# Editing a Nanobody Against a YdhG-like Domain-Containing Protein

The target is a YdhG-like domain-containing protein from Actinomycetota.

Target sequence: MPRTVIDDYLDTVAPVPRATLEKLRQDLHSLLPGVEECISYGLPAFRHDGVVLAAFAAGKQFCSYYPMSGSVLSRIPEAERFEQTKGSLHFDHDRPLPKALVKKMVNERRRIELEKRAKRVKK

Starting nanobody, with residues numbered sequentially along the chain: EVQLVESGGGLVQPGGSLRLSCAASGRLAEDLALGWFRQAPGQEREFVALIFFLTDYTDYSDSAKGRFTISRDNAKNTVYLQMNSLKPEDTGVYFCAAGPPGADDVEYWGQGTQVTVSS

This is the structural model for those sequences.
Amino acid sequence: MPRTVIDDYLDTVAPVPRATLEKLRQDLHSLLPGVEECISYGLPAFRHDGVVLAAFAAGKQFCSYYPMSGSVLSRIPEAERFEQTKGSLHFDHDRPLPKALVKKMVNERRRIELEKRAKRVKK
Amino acid sequence: EVQLVESGGGLVQPGGSLRLSCAASGRLAEDLALGWFRQAPGQEREFVALIFFLTDYTDYSDSAKGRFTISRDNAKNTVYLQMNSLKPEDTGVYFCAAGPPGADDVEYWGQGTQVTVSS
């Protein structure tokens, strides 16, 4: 796979969180065949069908997953055990997110986008 | 609990400048964006500018590009909006806002500061 802007980002991240985010990156590619890697808000991000569906970051204290909508996390009971804001989910530098949770977050974000598209077409 | 307090609004003539400030009264998570929305009478709030603290990424609405500059003060928990070449259509209440990356939600709103651009 050719080098991308996400490789550039991960080169700046310490080894432990780098490995954790690399696993998340691989899970997102598995869940979203044909997903494009990009930068959104200055963060490594994942665009599918023209929509940014996910982003992540390594902070000093924890890693963050960004579902790119403030409506996602409240709809996922499995997210409740993680520290979070309305639109960011925090996880330890050495504890990758379960792929099943990532799948739920991605699918919920896609559902929101499909609903928005359906409303625009009927209008 | 975080409170956002705006200041710097006022009356200015067309072509003039104002600098708005937004101070957070608590600690914000490093992974939040802060920014500005504005609202003219009878209109919905519209996005003006943001800065994402974790990366210092900035973004602007089409109407703000080239005239407005968002910045932050690392020594203070404060964000600024420098507004130049002001036009009557820039008139409105300017709200500081904070929230996660993504277009559809704001987690914290300030109370707003009035900007009036008039002769």

All structures here are computed, and each reported effect rests on how a structure prediction model scored the interface, not on a measurement.

## D31E + F52V + L54Q

The first variant changed one CDR1 residue and two CDR2 residues of the starting nanobody, the first parent sequence. The calculation strongly disfavored it. In the parent, Asp31 packed on target Tyr66 and hydrogen-bonded to Ser88, while Phe52 packed on target Tyr41 and Leu43. Glu31 instead bonded to Ser64, Tyr66 and His90, Val52 kept only Tyr41, and Gln54 gained a hydrogen bond to Tyr66. The pose also shifted. Valine's smaller side chain may have filled the space beside Leu43 poorly. The parent sequence stayed unchanged.

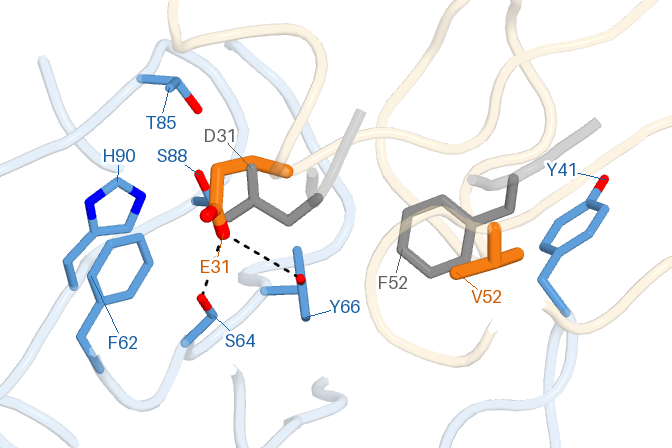
D31E and F52V near target residues Tyr41, Phe62, Ser64, Tyr66, Thr85, Ser88 and His90; the old side chains are gray, the new ones orange and the target's residues blue. Throughout, dashed lines are the polar contacts of just the one model drawn; only those that persist from model to model count as bonds in the text.

## F52D + P101L

This variant paired a CDR2 edit with one in CDR3, and its modelled interface deteriorated sharply. Phe52 had packed on target Tyr41 and Leu43, and Pro101 on target Tyr41, Tyr66 and Met68. The model settled on no reliable pose for the variant, so its new contacts cannot be read. One plausible factor is that Asp52 put a negative charge where an apolar ring had met Leu43. Neither edit was kept.

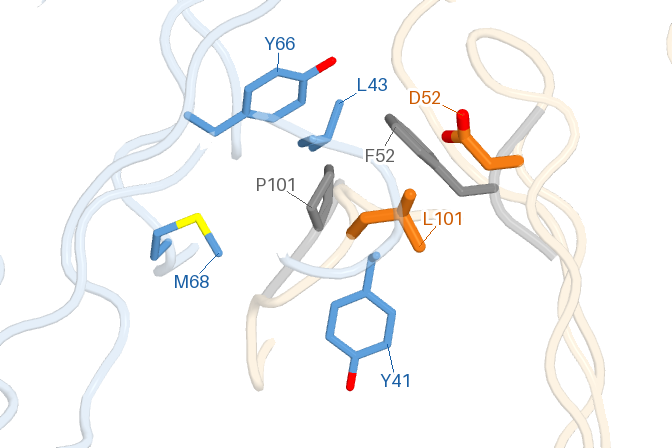
F52D and P101L near target residues Tyr41, Leu43, Tyr66 and Met68.

## L50W + P101L + D104N

With one edit in CDR2 and two in CDR3, this variant was computed to be much less favorable than the parent sequence. Trp50 lost the steady contact that Leu50 had made with target Tyr41. Leu101 still packed on Tyr41 and Met68, but not on Tyr66. Asp104 had formed a salt bridge with target Lys116 and hydrogen bonds to Ser69 and the backbone of Gly70; Asn104 held none of these. Asparagine is uncharged, which probably explains the missing salt bridge, though the three edits cannot be separated. The parent sequence stood.

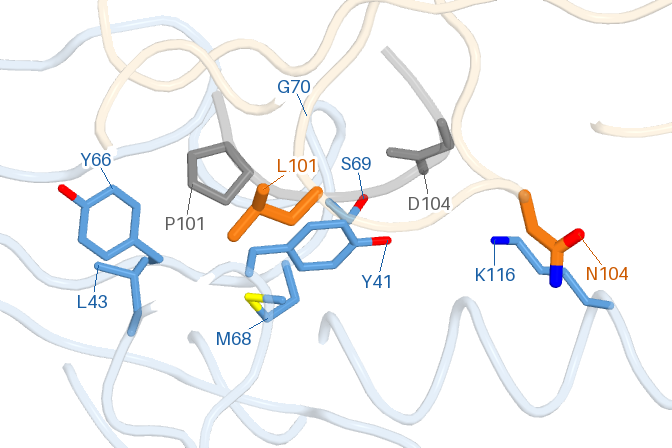
P101L and D104N near target residues Tyr41, Leu43, Tyr66, Met68, Ser69, Gly70 and Lys116.

## L54F + T55L + D105T

Two neighboring CDR2 residues and one in CDR3 changed here, and the calculation strongly disfavored the result. In the parent, Leu54 only grazed the target, Thr55 hydrogen-bonded to the backbone of Tyr41 and packed on Gly42 and Leu43, and Asp105 bonded to the backbone of Gly70. No trustworthy pose emerged for the variant, so the fate of these contacts is unknown. Leucine has no polar group with which to replace threonine's hydrogen bond, a possible part of the loss. All three edits were dropped.

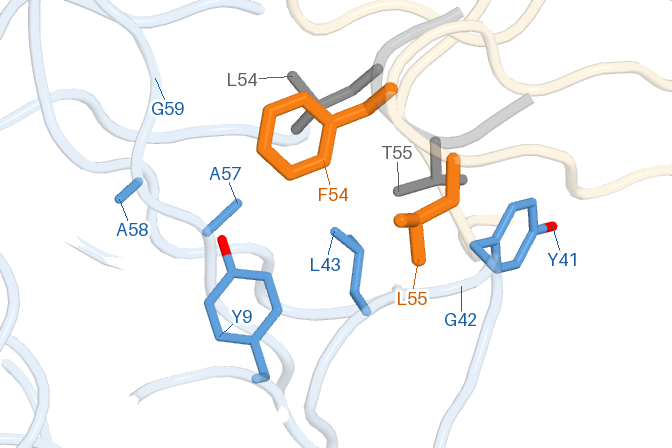
L54F and T55L, with the variant laid onto the earlier design's pose, near target residues Tyr9, Tyr41, Gly42, Leu43, Ala57, Ala58 and Gly59.

## T55Y + G102V

This variant enlarged one residue in CDR2 and one in CDR3, and its modelled interface became far worse. Tyr55 packed on target Tyr9, Gly42 and Leu43 but lost Thr55's hydrogen bond to the backbone of Tyr41. Val102 packed on Met68, while the bond from Gly102's backbone to Tyr41 disappeared. The pose shifted, bringing Glu30 and Asp31 onto target Phe62 but costing Phe52 its packing on Tyr41. The added bulk may have forced that shift. The parent sequence was retained.

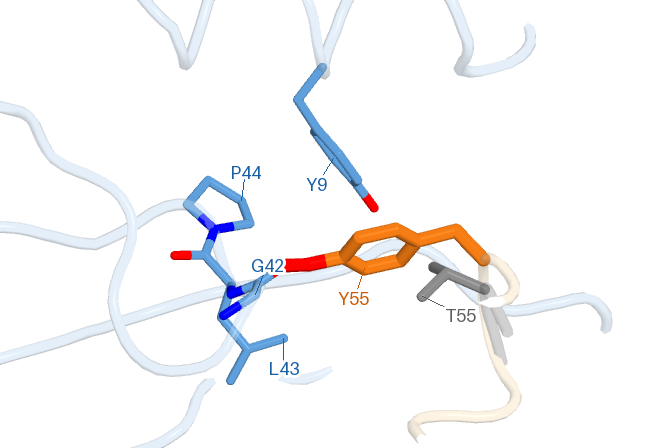
T55Y, with the old binder laid onto the new pose, near target residues Tyr9, Gly42, Leu43 and Pro44.

## D31V + P100E + G102A

One CDR1 edit and two CDR3 edits made up this variant, which was computed to be highly unfavorable relative to the parent. The nanobody adopted a different pose. Val31 and Ala102 had no steady target contact, and Glu100 made only a slight one with Tyr41, whereas Pro100 had packed on Gly87. Valine cannot form the hydrogen bond that Asp31 made to target Ser88, which may have contributed. The edits were not carried forward.

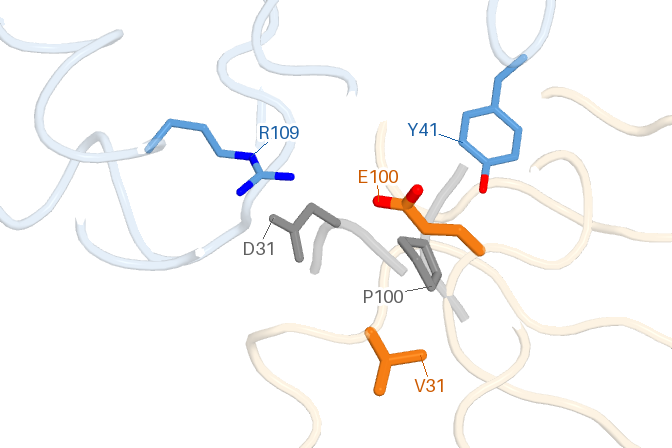
D31V and P100E, with the old binder laid onto the new pose, near target residues Tyr41 and Arg109.

## L54M + P100S + D105E

This variant made one edit in CDR2 and two in CDR3, and its modelled interface improved. Met54 packed on target Ala57 and Gly59, which Leu54 had not done. Ser100 kept Pro100's packing on Gly87, added Tyr66 and hydrogen-bonded to Thr85. Glu105 gave up Asp105's bond to the backbone of Gly70 and formed a salt bridge with Lys86. Elsewhere, Glu30 gained hydrogen bonds to the backbones of Lys60 and Gln61. Opposite charges make the Lys86 pairing sensible, but no single edit can claim the gain. All three entered the new parent sequence.

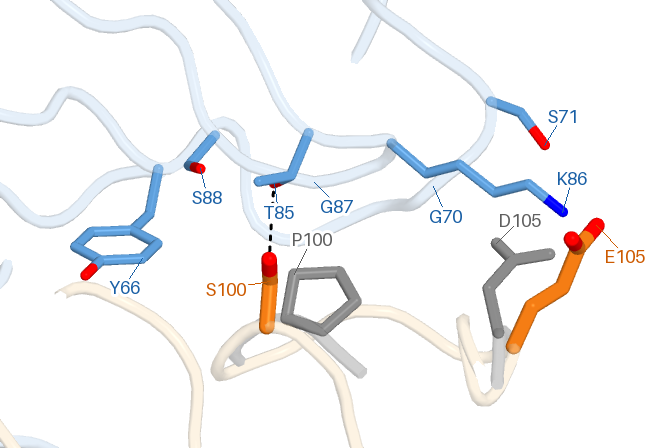
P100S and D105E near target residues Tyr66, Gly70, Ser71, Thr85, Lys86, Gly87 and Ser88.

## A29S + S100P

Here a CDR1 edit accompanied the return of the starting proline at position 100, and the calculation disfavored the pair. Ser29, like Ala29, made only marginal contact with the target. Pro100 still packed on Gly87 but lost Ser100's packing on Tyr66 and its hydrogen bond to Thr85. Glu30's contacts with Lys60, Gln61 and Phe62 went too, although Gly102's backbone regained its bond to Tyr41. The lost apolar contact with Tyr66 may have mattered. Ser100 and Ala29 remained in the parent sequence.

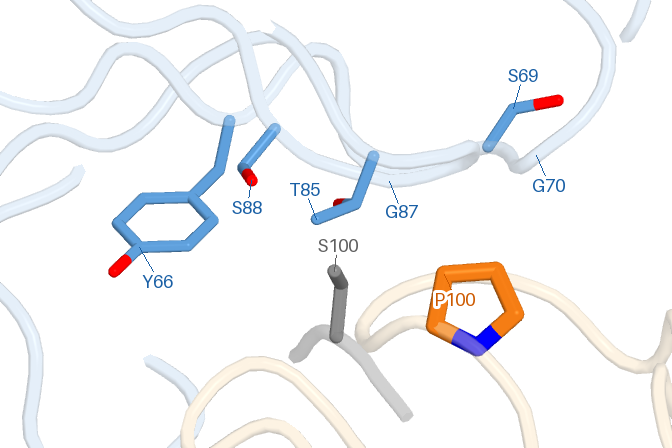
S100P near target residues Tyr66, Ser69, Gly70, Thr85, Gly87 and Ser88.

## F52M + S100A

This variant changed one residue in CDR2 and one in CDR3, and it was computed to be more favorable than its parent. Phe52 had packed on target Tyr41, Leu43 and Tyr66; Met52 touched the same three only lightly. Ala100 kept Ser100's packing on Tyr66 and Gly87 but gave up the hydrogen bond to Thr85. On paper the contacts thinned, so they do not explain the improvement. Both edits joined the parent sequence.

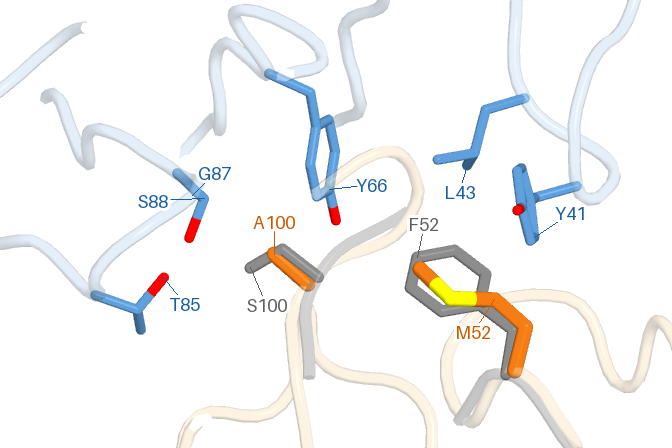
F52M and S100A near target residues Tyr41, Leu43, Tyr66, Thr85, Gly87 and Ser88.

## L50I + G102S

One edit in CDR2 and one in CDR3 left the modelled interface much worse. Ile50 lost Leu50's packing on target Tyr41. Ser102 packed on Met68, where Gly102 had made only light contacts, and Glu107 no longer packed on Thr85. Leucine and isoleucine match in size and polarity, so if this edit contributed, side-chain shape is the likelier reason. The parent sequence was unchanged.

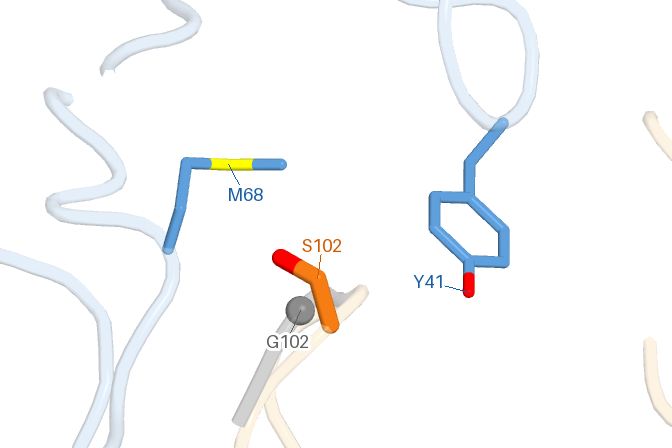
G102S near target residues Tyr41 and Met68.

## Y57R + G102Y + E107P

The calculation strongly disfavored this variant, which carried one CDR2 edit and two CDR3 edits. Arg57 lost Tyr57's packing on target Tyr41. Tyr102 packed on Met68, but Pro107 lost all that Glu107 had offered: packing on Thr85 and Lys86, and a hydrogen bond to the backbone of Lys86. The salt bridge between Glu105 and Lys86 also vanished. Proline's side chain has neither charge nor a hydrogen-bonding group, so it could not stand in for glutamate. None of the edits was adopted.

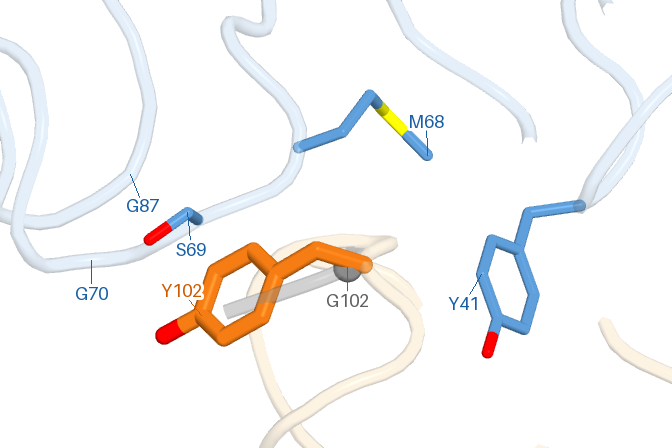
G102Y near target residues Tyr41, Met68, Ser69, Gly70 and Gly87.

## T55S + A100L

A small trim in CDR2 and an enlargement in CDR3 produced a far less favorable computed interface. No dependable pose was found, so only the parent's contacts can be discussed: Thr55 on Tyr41, Gly42 and Leu43, and Ala100 on Tyr66 and Gly87. Serine keeps threonine's hydroxyl, so losing that group cannot be the cause here. Leucine's extra size at position 100 is a possible one. The parent sequence kept Thr55 and Ala100.

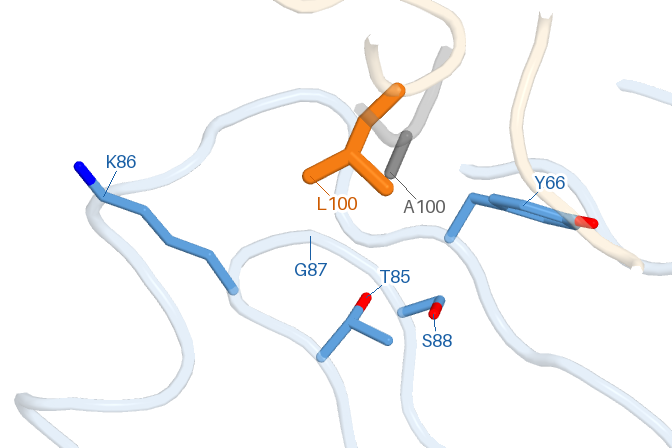
A100L near target residues Tyr66, Thr85, Lys86, Gly87 and Ser88.

## M54L + V106P

This variant restored the starting leucine in CDR2 and placed a proline in CDR3, and the calculation favored it. Met54 had packed on target Ala57; Leu54 made only light contacts with Ala57, Gly59 and Tyr66. Position 106 had no steady target contact before or after the edit, and the salt bridge between Glu105 and Lys86 was lost. These contacts leave the gain unexplained. Both edits were carried into the parent sequence.

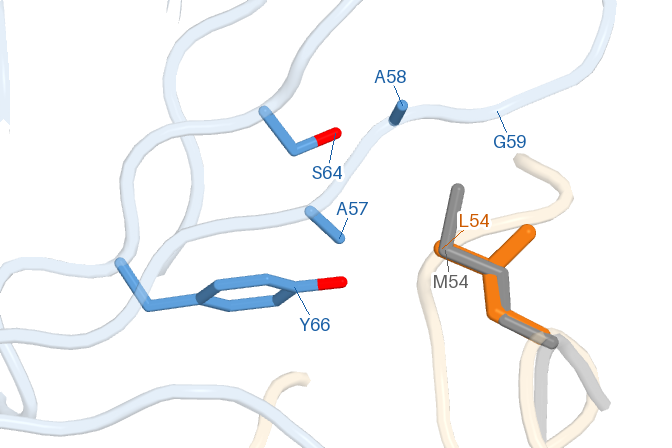
M54L near target residues Ala57, Ala58, Gly59, Ser64 and Tyr66.

## Y57R + P101R

With an arginine introduced in both CDR2 and CDR3, the modelled interface deteriorated. Arg57 kept Tyr57's packing on target Tyr41 but lost Gly42. Arg101 kept Tyr41 and Tyr66 and added Met68, and Asp59 gained a hydrogen bond to Tyr41. Against these gains, Asp104 lost its salt bridge with Lys116. Two more positive charges may suit a site containing Lys86 and Lys116 poorly. The parent sequence kept Tyr57 and Pro101.

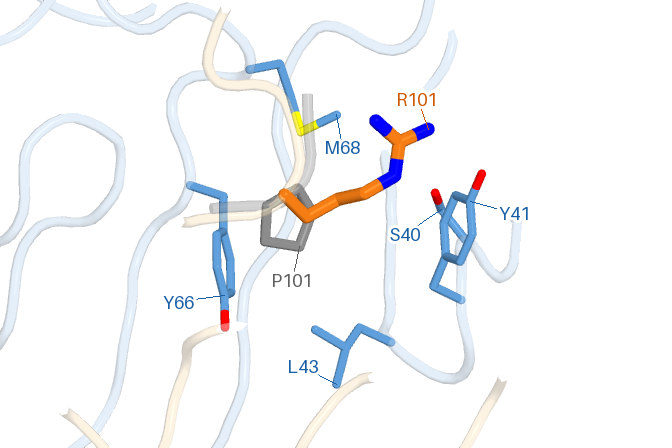
P101R near target residues Ser40, Tyr41, Leu43, Tyr66 and Met68.

## L50W + T55Y + G102V

Three larger side chains, two in CDR2 and one in CDR3, made this variant strongly unfavorable by computation. Trp50 still packed on target Tyr41, and Val102 packed on Tyr41, Tyr66 and Met68. Tyr55, however, reached Tyr9 and Leu43 while losing Thr55's hydrogen bond to the backbone of Tyr41. Asp31 and Pro101 both lost their packing on Tyr66. The combined bulk probably displaced better-fitting neighbors. The edits were rejected.

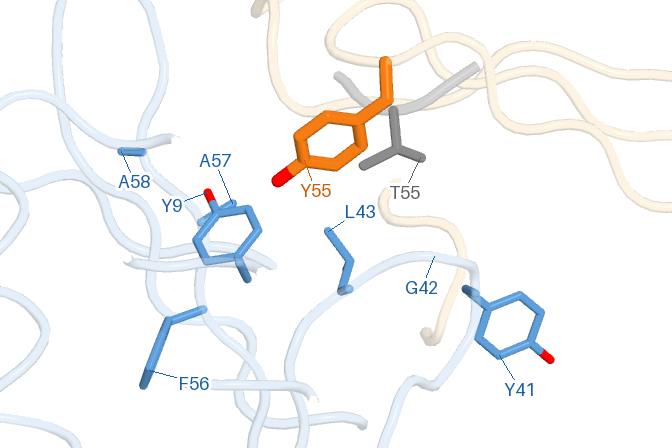
T55Y near target residues Tyr9, Tyr41, Gly42, Leu43, Phe56, Ala57 and Ala58.

## The best design

The best design was the parent sequence left standing after the last variant. It differs from the start by F52M + P100A + D105E + V106P, and its modelled interface is far better.

Best design: EVQLVESGGGLVQPGGSLRLSCAASGRLAEDLALGWFRQAPGQEREFVALIMFLTDYTDYSDSAKGRFTISRDNAKNTVYLQMNSLKPEDTGVYFCAAGAPGADEPEYWGQGTQVTVSS

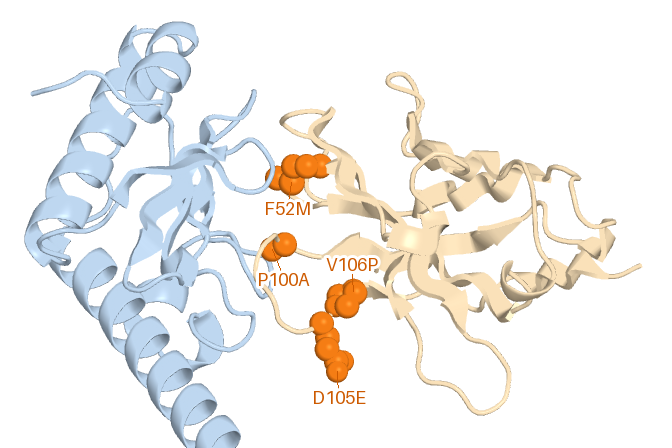
The whole final complex, with the target pale blue, the binder pale orange and the side chains that differ from the start shown as orange spheres.

## What this target wants from a binder

The predictions favor a compact, mostly apolar center flanked by acidic side chains. Because edits always came in groups, each lesson is a tendency, not an isolated effect.

Around target Tyr41 and Leu43, the model favors Leu50, Thr55 and Tyr57. Every replacement tried at these positions belonged to a losing variant, even the modest L50I and T55S. Position 52 favors methionine, with phenylalanine serviceable; valine and aspartate fared badly in company. Position 54 accepts leucine or methionine.

Near Tyr66 and Gly87, position 100 favors a small residue, alanine or serine, over glutamate or leucine. Pro101 and Gly102 are best left alone, since larger residues there gained contacts without a predicted benefit.

Acidic residues suit the polar and basic parts of the site. In the final model, Asp31 bonds to Ser64, Ser88 and His90, Asp104 pairs with Lys116, and Glu107 meets Lys86. Glu105 is less certain: it arrived with a gain, but its salt bridge did not last. Pro106 also came with a gain, without touching the target.

The predictions therefore advise against bulk at positions 55 and 102, added arginines at 57 and 101, and loss of the acids at 31, 104 and 107. They also warn against counting contacts alone, because two favored variants had contacts that looked weaker than their parents'.